Side-chain substitutions in a minibinder for a Burkholderiales dehydrogenase

The target, a dehydrogenase from Burkholderiales: MTTAIPRTPQAFNAASASAEEAAVCEPIEQYFRGHANDDVAFMRQAFLPTAHIESMREGVFTSWPRETYGERFKGTPAADEATRRRTIDWIDVHGNAACAKITLVHGATTFTDYFVLLKTAEGWKIANKAFHGQPT

The starting minibinder: MDEETRKRIEKINKDLDDMPRYVKEMLKDLKEILSPEEYEKEKELFDALLDELGNGPVVSSSKKLEEKYEELKKKFRRLLRKYKRLKKR

The predicted pose of the binder on its target:
């Protein structure tokens, strides 16, 4: 008897997360704190030094090294921070590799982030972010 | 997409990606030459542009991208002129 192959990972539920799923959340929560405070130090804690933040913008590939992405953090929260929402949609972890889907509702723009993550000696880190923005 | 359009979008995206660094460089210079009170006053417009730049504009077409780019570029030029005047004092 064959079993169906899931089309998507199971939705994330913090109350029932495994210890390893909870560990993968740690860099993602640091990333959220980076956006909440607009503070590059949290982003640097979350991402590997070699990480790139990548997207297709109007059909053209854009790739930011981590430090270029850091230039977008001004050091004080956005004026509309109180209305911004951030969620972990799902996490898929296997061994020392993981991926995750994130939704950010940042005012008039909603971003979907896809992370790939690696377990390092210093804990889990985001190795790459691919993202898509759309009007909220 | 033809090659000329691709190159134009690449240029626009690169310019928009670089603007935050230039805005921050202007602020760094102004922080060194203005009193703390003057700096906090002047910083407001620079921060507003940084907020607009965010993760890049989200638009529905390349034509809309060009329109947004021209809008943001005008705001950037206004800040650059103000920065130059403040440096000359």
């Amino acid at each position: 008897m064959t079993t169906a192959i899931p089309r998507t990972p199971q939705a994330f539920n913090a109350a029932s997360a495994s210890a390893e799923e909870a560990a993968v959340c740690e860099p993602i929560e640091q990333y959220f704190r980076g956006h909440a405070n607009d503070d590059v130090a949290f982003m640097r804690q979350a991402f590997l030094p070699t990480a790139h933040i990548e997207s297709m913008r109007e059909g053209v590939f854009t790739s930011w090294p981590r430090e270029t992405y850091g230039e977008r953090f001004k050091g004080t929260p956005a004026a509309d921070e109180a209305t911004r929402r951030r969620t972990i949609d799902w996490i898929d972890v296997h061994g020392n590799a993981a991926c995750a889907k994130i939704t950010l509702v940042h005012g008039a723009t909603t971003f979907t982030d896809y992370f790939v993550l690696l377990k390092t000696a210093e804990g889990w880190k985001i190795a790459n972010k691919a993202f898509h923005g759309q009007p909220t | 997409m033809d090659e000329e359009t691709r190159k134009r979008i690449e240029k626009i995206n690169k310019d928009l990606d670089d603007m935050p660094r230039y805005v921050k460089e202007m602020l760094k210079d102004l922080k060194e030459i203005l009193s703390p009170e003057e700096y906090e006053k002047e910083k407001e417009l620079f921060d507003a542009l940084l907020d607009e730049l965010g993760n890049g504009p989200v638009v529905s077409s390349s034509k809309k991208l060009e329109e947004k780019y021209e809008e943001l570029k005008k705001k950037f030029r206004r800040l650059l002129r103000k920065y130059k005047r403040l440096k000359k004092r």

All structures and outcomes described here are computational predictions, not measurements.

For Pro20Ser with Lys24Glu, the model reports greatly impaired binding relative to the starting design, which is the current lead. Both positions lie in the binder's first helix. Pro20 rests against target Arg72, while Lys24 lies against target Glu71 and hydrogen bonds to the backbone of Glu71 and Phe73. The variant has no reliable docked structure. Glutamate cannot donate those bonds and brings negative charge near Glu71, a plausible cause, although the lost proline may also matter.

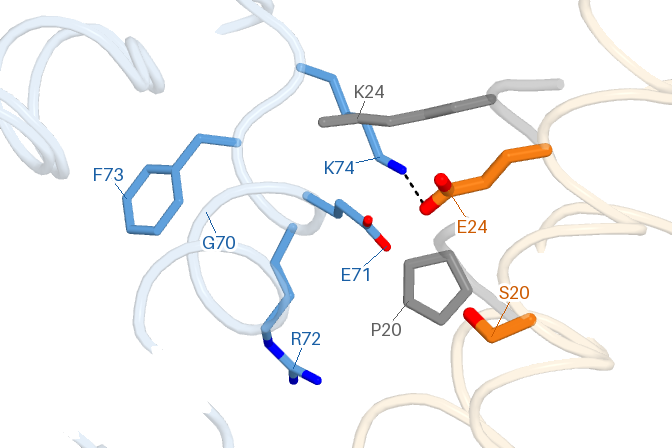
Lys24Glu and Pro20Ser near target Glu71, Arg72 and Phe73, with old side chains in gray, new ones in orange and target residues in blue. Throughout, dashed lines are the polar contacts of just the one model drawn; the description keeps to bonds found in a majority of the models.

Per the model, binding after Arg21Glu and Lys24Arg moves sharply downward, and the binder's position becomes uncertain. In the lead, Arg21 in the first helix forms a salt bridge with target Glu71. Reversing its charge would turn attraction into repulsion, which arginine at position 24 evidently does not offset.

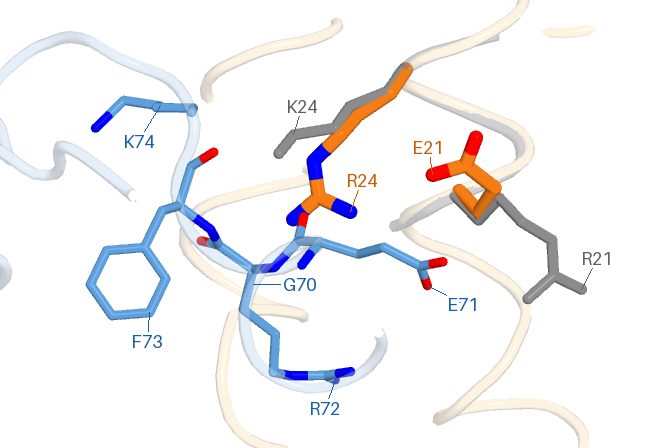
Lys24Arg and Arg21Glu, laid onto the earlier design's pose, near target Glu71 to Lys74.

Asn55Gly with Leu65Met is predicted to leave binding about the same, so the lead stays. Asn55, in the loop after the binder's second helix, sits against target Phe111, which glycine only grazes. In the third helix, methionine takes over leucine's contact with target Glu58. Binder Asp51 gains contact with target Ala78, while binder Ser62 loses its backbone hydrogen bond to Glu58. Either these changes cancel or each matters little.

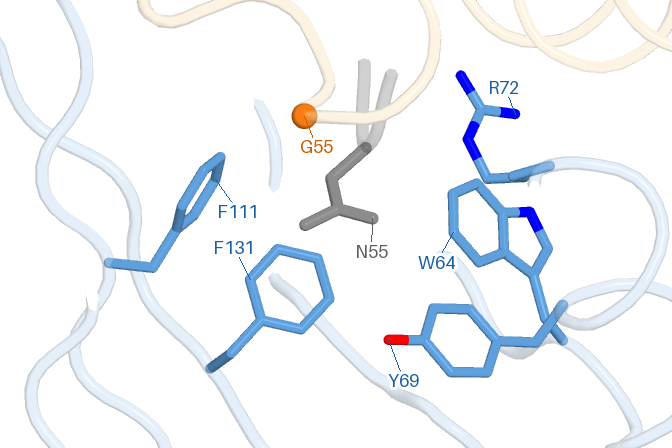
Asn55Gly near target Trp64, Tyr69, Phe111 and Phe131.

The model's verdict on Glu10Ala, Asn13Arg and Asp17Glu is much weaker binding, with no dependable placement of the binder. These first-helix residues normally meet a target strand, Glu10 at Val60 and Asn13 at Arg57. Asp17 forms a salt bridge with Arg57, packs against and hydrogen bonds to target Trp64, and makes a backbone hydrogen bond with target Arg72. An arginine near Arg57 and a lengthened acid could each disturb this network.

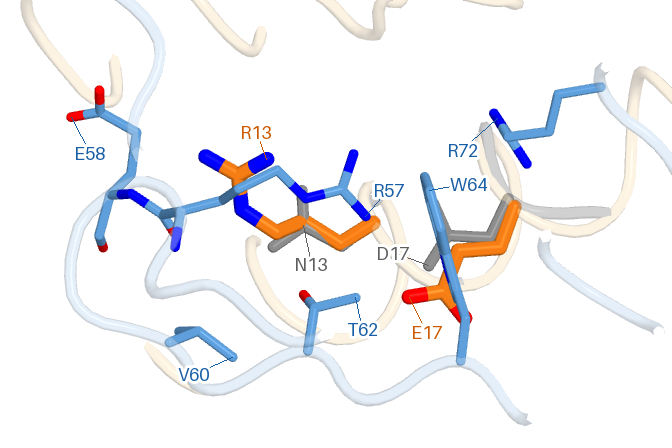
Asp17Glu and Asn13Arg, laid onto the earlier design's pose, near target Arg57, Val60, Trp64 and Arg72.

After Arg6Lys, Asp17Glu and Leu53Arg, computed binding falls far below that of the current lead, and the docking is unresolved. Binder Arg6 only brushes target Val60, and Leu53, in the second helix, has no lasting target contact. Suspicion therefore falls on the well-connected Asp17, though a charge replacing Leu53 could also unsettle the binder's fold.

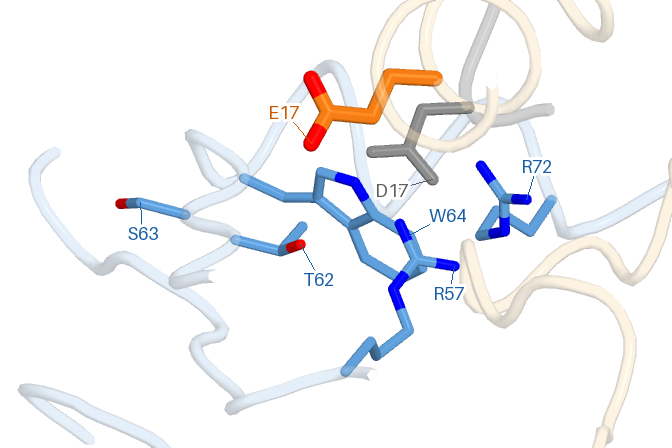
Asp17Glu, laid onto the earlier design's pose, near target Arg57, Trp64 and Arg72.

Lys24His, Leu50Asp and Leu53Trp together are predicted to weaken binding greatly, leaving no trustworthy complex. Histidine is shorter than lysine and mostly neutral, so it may fail to reach the target backbone at Glu71 and Phe73. Aspartate removes the nonpolar surface that Leu50, in the second helix, presents to target Lys74. The bulky tryptophan's share cannot be separated from these.

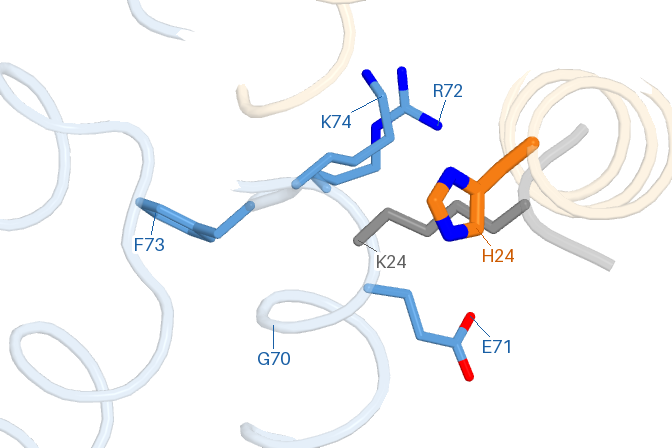
Lys24His near target Glu71, Phe73 and Lys74.

With Leu53Tyr and Pro57Thr, the model gives severely impaired binding and no settled arrangement. Binder Leu53 makes no consistent target contact and loop residue Pro57 scarcely meets target Arg57, so the contacts do not explain the loss. Proline restricts the backbone and may help to shape this loop.

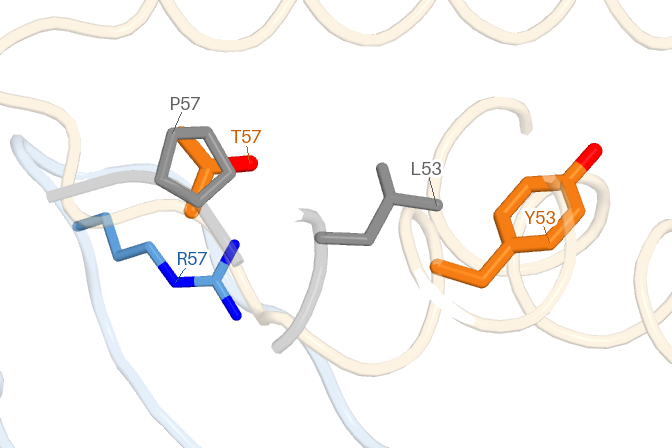
Pro57Thr and Leu53Tyr, with target Arg57.

Per the model, binding after Leu50Phe and Asn55His moves upward. Where leucine reaches only target Lys74, Phe50 lies against Arg72, Phe73 and Lys74. His55 exchanges asparagine's contact with target Phe111 for contacts with His35, Tyr69, Arg72 and Phe73. Binder Lys24 also gains target Lys74, while binder Pro20 leaves Arg72. Flat rings suit a surface of aromatic groups and long side-chain stems, which probably accounts for the gain, though neither substitution is isolated. Both carry forward in the new lead.

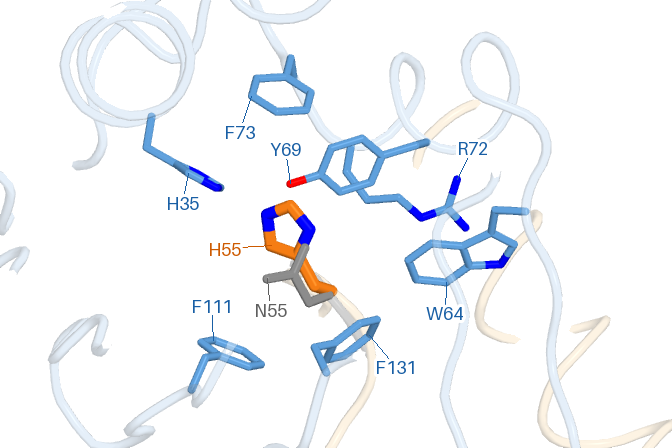
Asn55His among target His35, Tyr69, Arg72, Phe73 and Phe111.

Glu52Asp with Ser60Lys is predicted to weaken binding sharply, and the model cannot place the binder with confidence. Glu52, in the second helix, has no stable target contact, and loop residue Ser60 only skims target Glu58. A lysine near that acid might look attractive, and the known contacts do not account for the result.

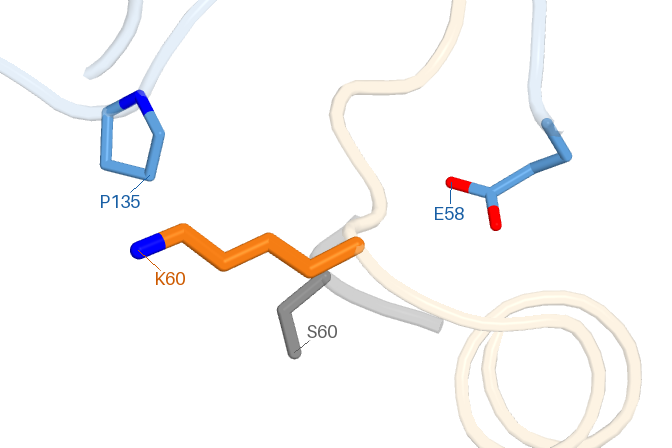
Ser60Lys near target Glu58 and Pro135.

The model reports much weaker binding for Ile9Asn with Asn13Tyr. In the first helix, Ile9 packs against target Glu58 and Val60, whereas Asn9 hydrogen bonds to the Glu58 backbone. Tyr13 keeps the contact with target Arg57 and adds Val60. Binder Met1, Lys43 and His55 gain interactions with target Glu58, Thr76 and Arg57, respectively. Farther along the first helix, however, Arg21 and Lys24 lose their packing against target Glu71, and Lys24 loses its hydrogen bond to that residue's backbone. These losses may outweigh the gains, and the lead stays.

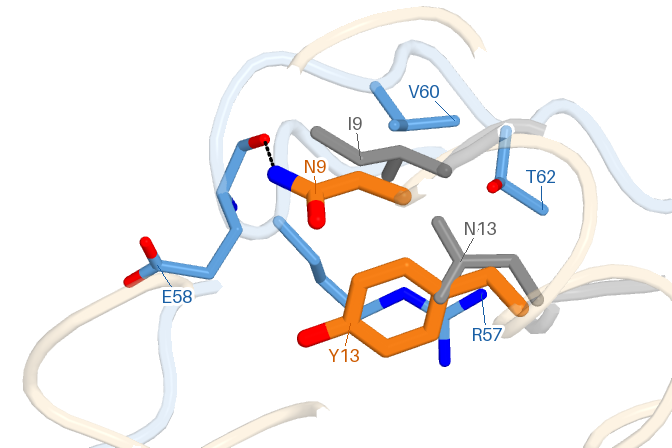
Asn13Tyr and Ile9Asn near target Arg57, Glu58 and Val60.

After Asp47Trp and Val58Asn, modelled binding drops steeply, with no credible bound structure. Asp47, in the second helix, lies against target Lys74, and tryptophan replaces its complementary charge with bulk. Loop residue Val58 nestles against target Thr109, Gly133, Gln134 and Pro135, a patch that probably suits a compact nonpolar group better than an amide.

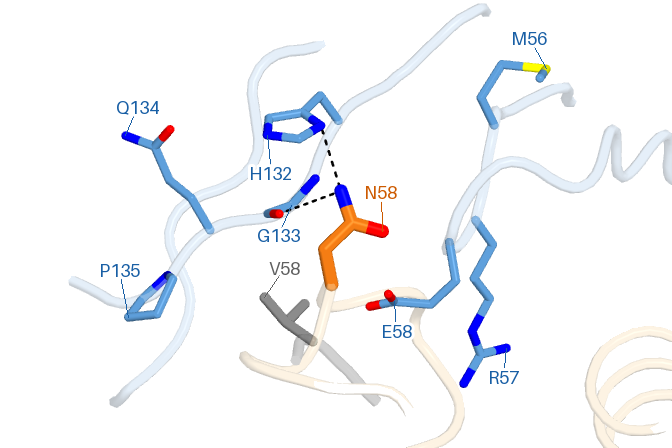
Val58Asn near target Gly133, Gln134 and Pro135.

Asp47Asn, His55Tyr and Val59Tyr are expected to weaken binding greatly, and the geometry of the complex is uncertain. The first removes a negative charge beside target Lys74. The others enlarge loop residues that already touch the target, His55 near Tyr69 and Phe73, and Val59 at Glu58. Crowding is one possible explanation.

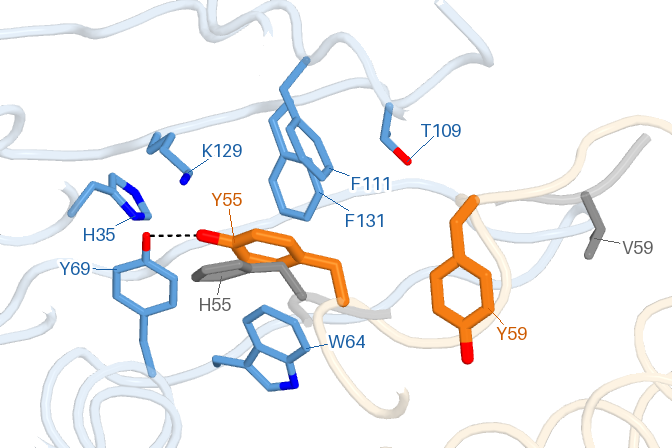
His55Tyr and Val59Tyr, with target His35, Tyr69, Thr109 and Phe111.

For Asp17Glu, Ser61Thr and Leu65His, the model again gives heavily impaired binding and no reliable placement. Binder Ser61 is at the edge of contact with target Glu58, and Leu65 rests against it. Either change may contribute, but lengthening Asp17 is a feature shared with earlier designs that fare similarly.

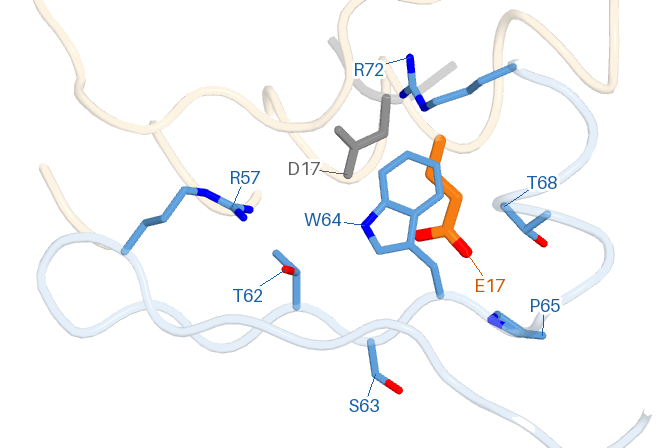
Asp17Glu near target Arg57, Trp64 and Arg72.

Per the model, binding after Ile9Asn, Asn13Tyr and Lys63Ser moves strongly upward, and all three carry forward in the new lead. Asn9 again trades isoleucine's packing for a hydrogen bond to the target Glu58 backbone, and Tyr13 now spreads across Arg57, Glu58 and Val60. Binder Met1 gains target Glu58, binder Lys43 hydrogen bonds to target Thr76, and this time the contacts with target Glu71 survive.

Only Lys63Ser distinguishes this design from the earlier Ile9Asn and Asn13Tyr pair, so it makes the difference in this background. Yet neither lysine nor serine at this third-helix position keeps a contact with the target. The effect is presumably indirect, perhaps through how the helices settle, and the contacts do not reveal its cause.

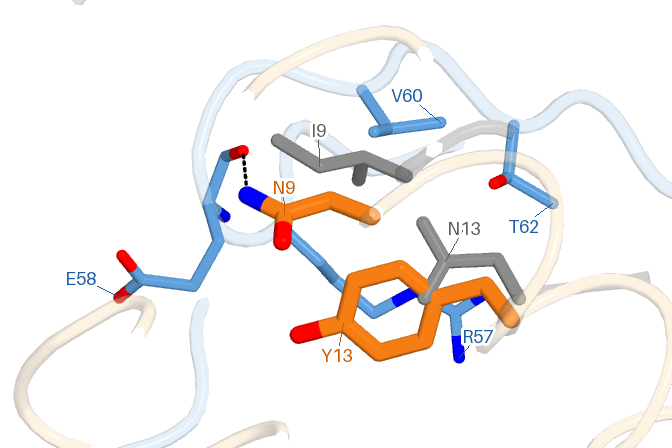
Asn13Tyr and Ile9Asn beside target Arg57, Glu58, Val60 and Thr62.

Asp17Glu with Val59Phe is predicted to weaken binding greatly. Glu17 retains the interactions with target Trp64 and Arg72 but loses the salt bridge with Arg57, suggesting that the right charge also needs the right reach. Phe59 hardly meets target Glu58, against which valine packs. Binder Tyr13 loses Glu58 too, and binder Lys24 loses its packing against target Glu71 and Lys74. New hydrogen bonds, from binder His55 to target Asp38 and Arg72 and from binder Pro57 to target Arg57, do not compensate.

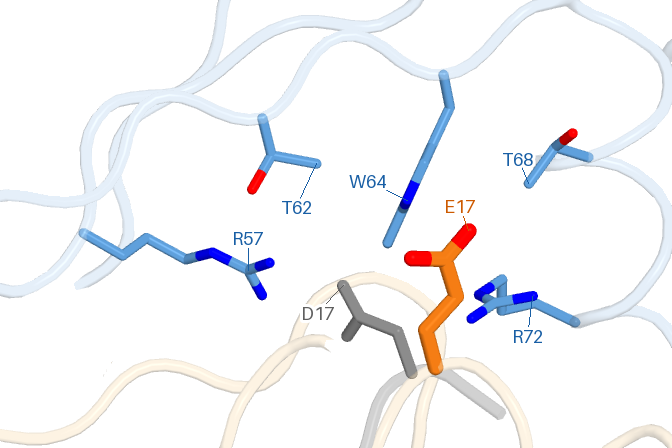
Asp17Glu with target Arg57, Thr62, Trp64 and Arg72.

The model reports far weaker binding for Asn9Ile, Tyr13Asn and Phe50Leu, which restore the starting residues at these positions. Ile9 regains its packing but gives up the bond to the target Glu58 backbone. Asn13 reaches only target Arg57, and Leu50 only target Lys74. Binder Met1 and Lys24 also lose packing contacts. Thus His55 and Ser63 do not sustain the lead's predicted binding without the reverted group.

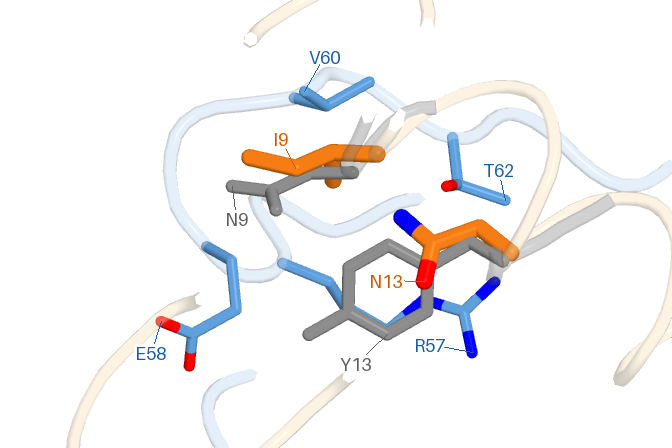
Tyr13Asn and Asn9Ile near target Arg57, Glu58 and Val60.

After Tyr13Phe and Lys14Glu, computed binding moves far below that of the current lead, and no convincing complex emerges. Phenylalanine keeps the ring that covers target Arg57, Glu58 and Val60 but lacks the hydroxyl, while binder Lys14 has no persistent target contact. The hydroxyl may suit these charged surroundings, or the charge reversal may disturb the first helix. The contacts cannot decide between the two.

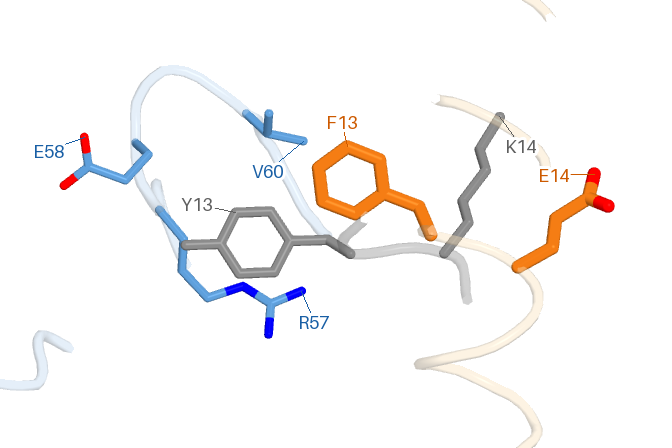
Tyr13Phe and Lys14Glu, laid onto the earlier design's pose, near target Arg57, Glu58 and Val60.

Tyr13Arg with Phe50Val is predicted to weaken binding greatly. Arg13 forms a salt bridge with target Glu58, but it places positive charge close to Arg57 and no longer covers Val60. Val50 touches only target Lys74, giving up Arg72 and Phe73. Binder Ser62 loses its backbone hydrogen bond to Glu58, and binder Asp51 is no longer close to the like-charged target Asp38. The new salt bridge appears a poor exchange for the two rings.

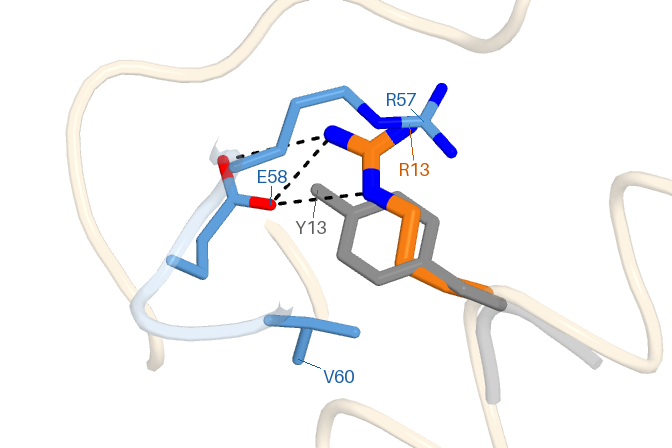
Tyr13Arg near target Arg57, Glu58 and Val60.

The best design overall carries Ile9Asn, Asn13Tyr, Leu50Phe, Asn55His and Lys63Ser. It has a confidently modelled interface and is predicted to bind far better than the starting design.

Its sequence is: MDEETRKRNEKIYKDLDDMPRYVKEMLKDLKEILSPEEYEKEKELFDALFDELGHGPVVSSSSKLEEKYEELKKKFRRLLRKYKRLKKR

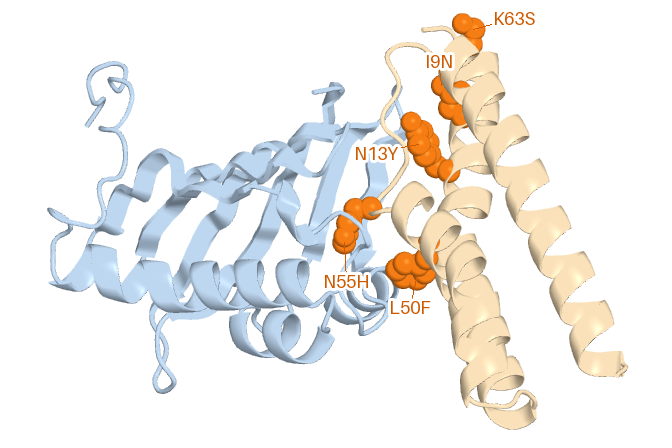
The whole final complex, with the target in pale blue, the binder in pale orange and side chains that differ from the start as orange spheres.

Against this target, the predictions favor a first helix that pairs polar anchors with an aromatic ring. Binder Asp17 links target Arg57, Trp64 and Arg72, while the positive Arg21 and Lys24 engage target Glu71 and the nearby backbone. Asn9, bonded to the target Glu58 backbone, and Tyr13, covering Arg57 to Val60, are favored in the company of Ser63.

In the second helix and following loop, the predictions favor Phe50 across target Arg72 to Lys74, and the acidic Asp47 and Asp51 beside Lys74. They also favor a modest ring at His55, which in the best design meets target Tyr69, Arg72 and Phe111, and compact valines at binder positions 58 and 59, facing the target's Pro135 patch and Glu58.

The predictions disfavor designs with glutamate at binder positions 17, 21 or 24, arginine at 13, smaller residues at 50, a polar residue at 58 or large rings at 59. Because these substitutions all appear in combinations, each warning is an inference. Positions with little or no target contact also call for care, since changing them can shift predicted binding greatly in either direction.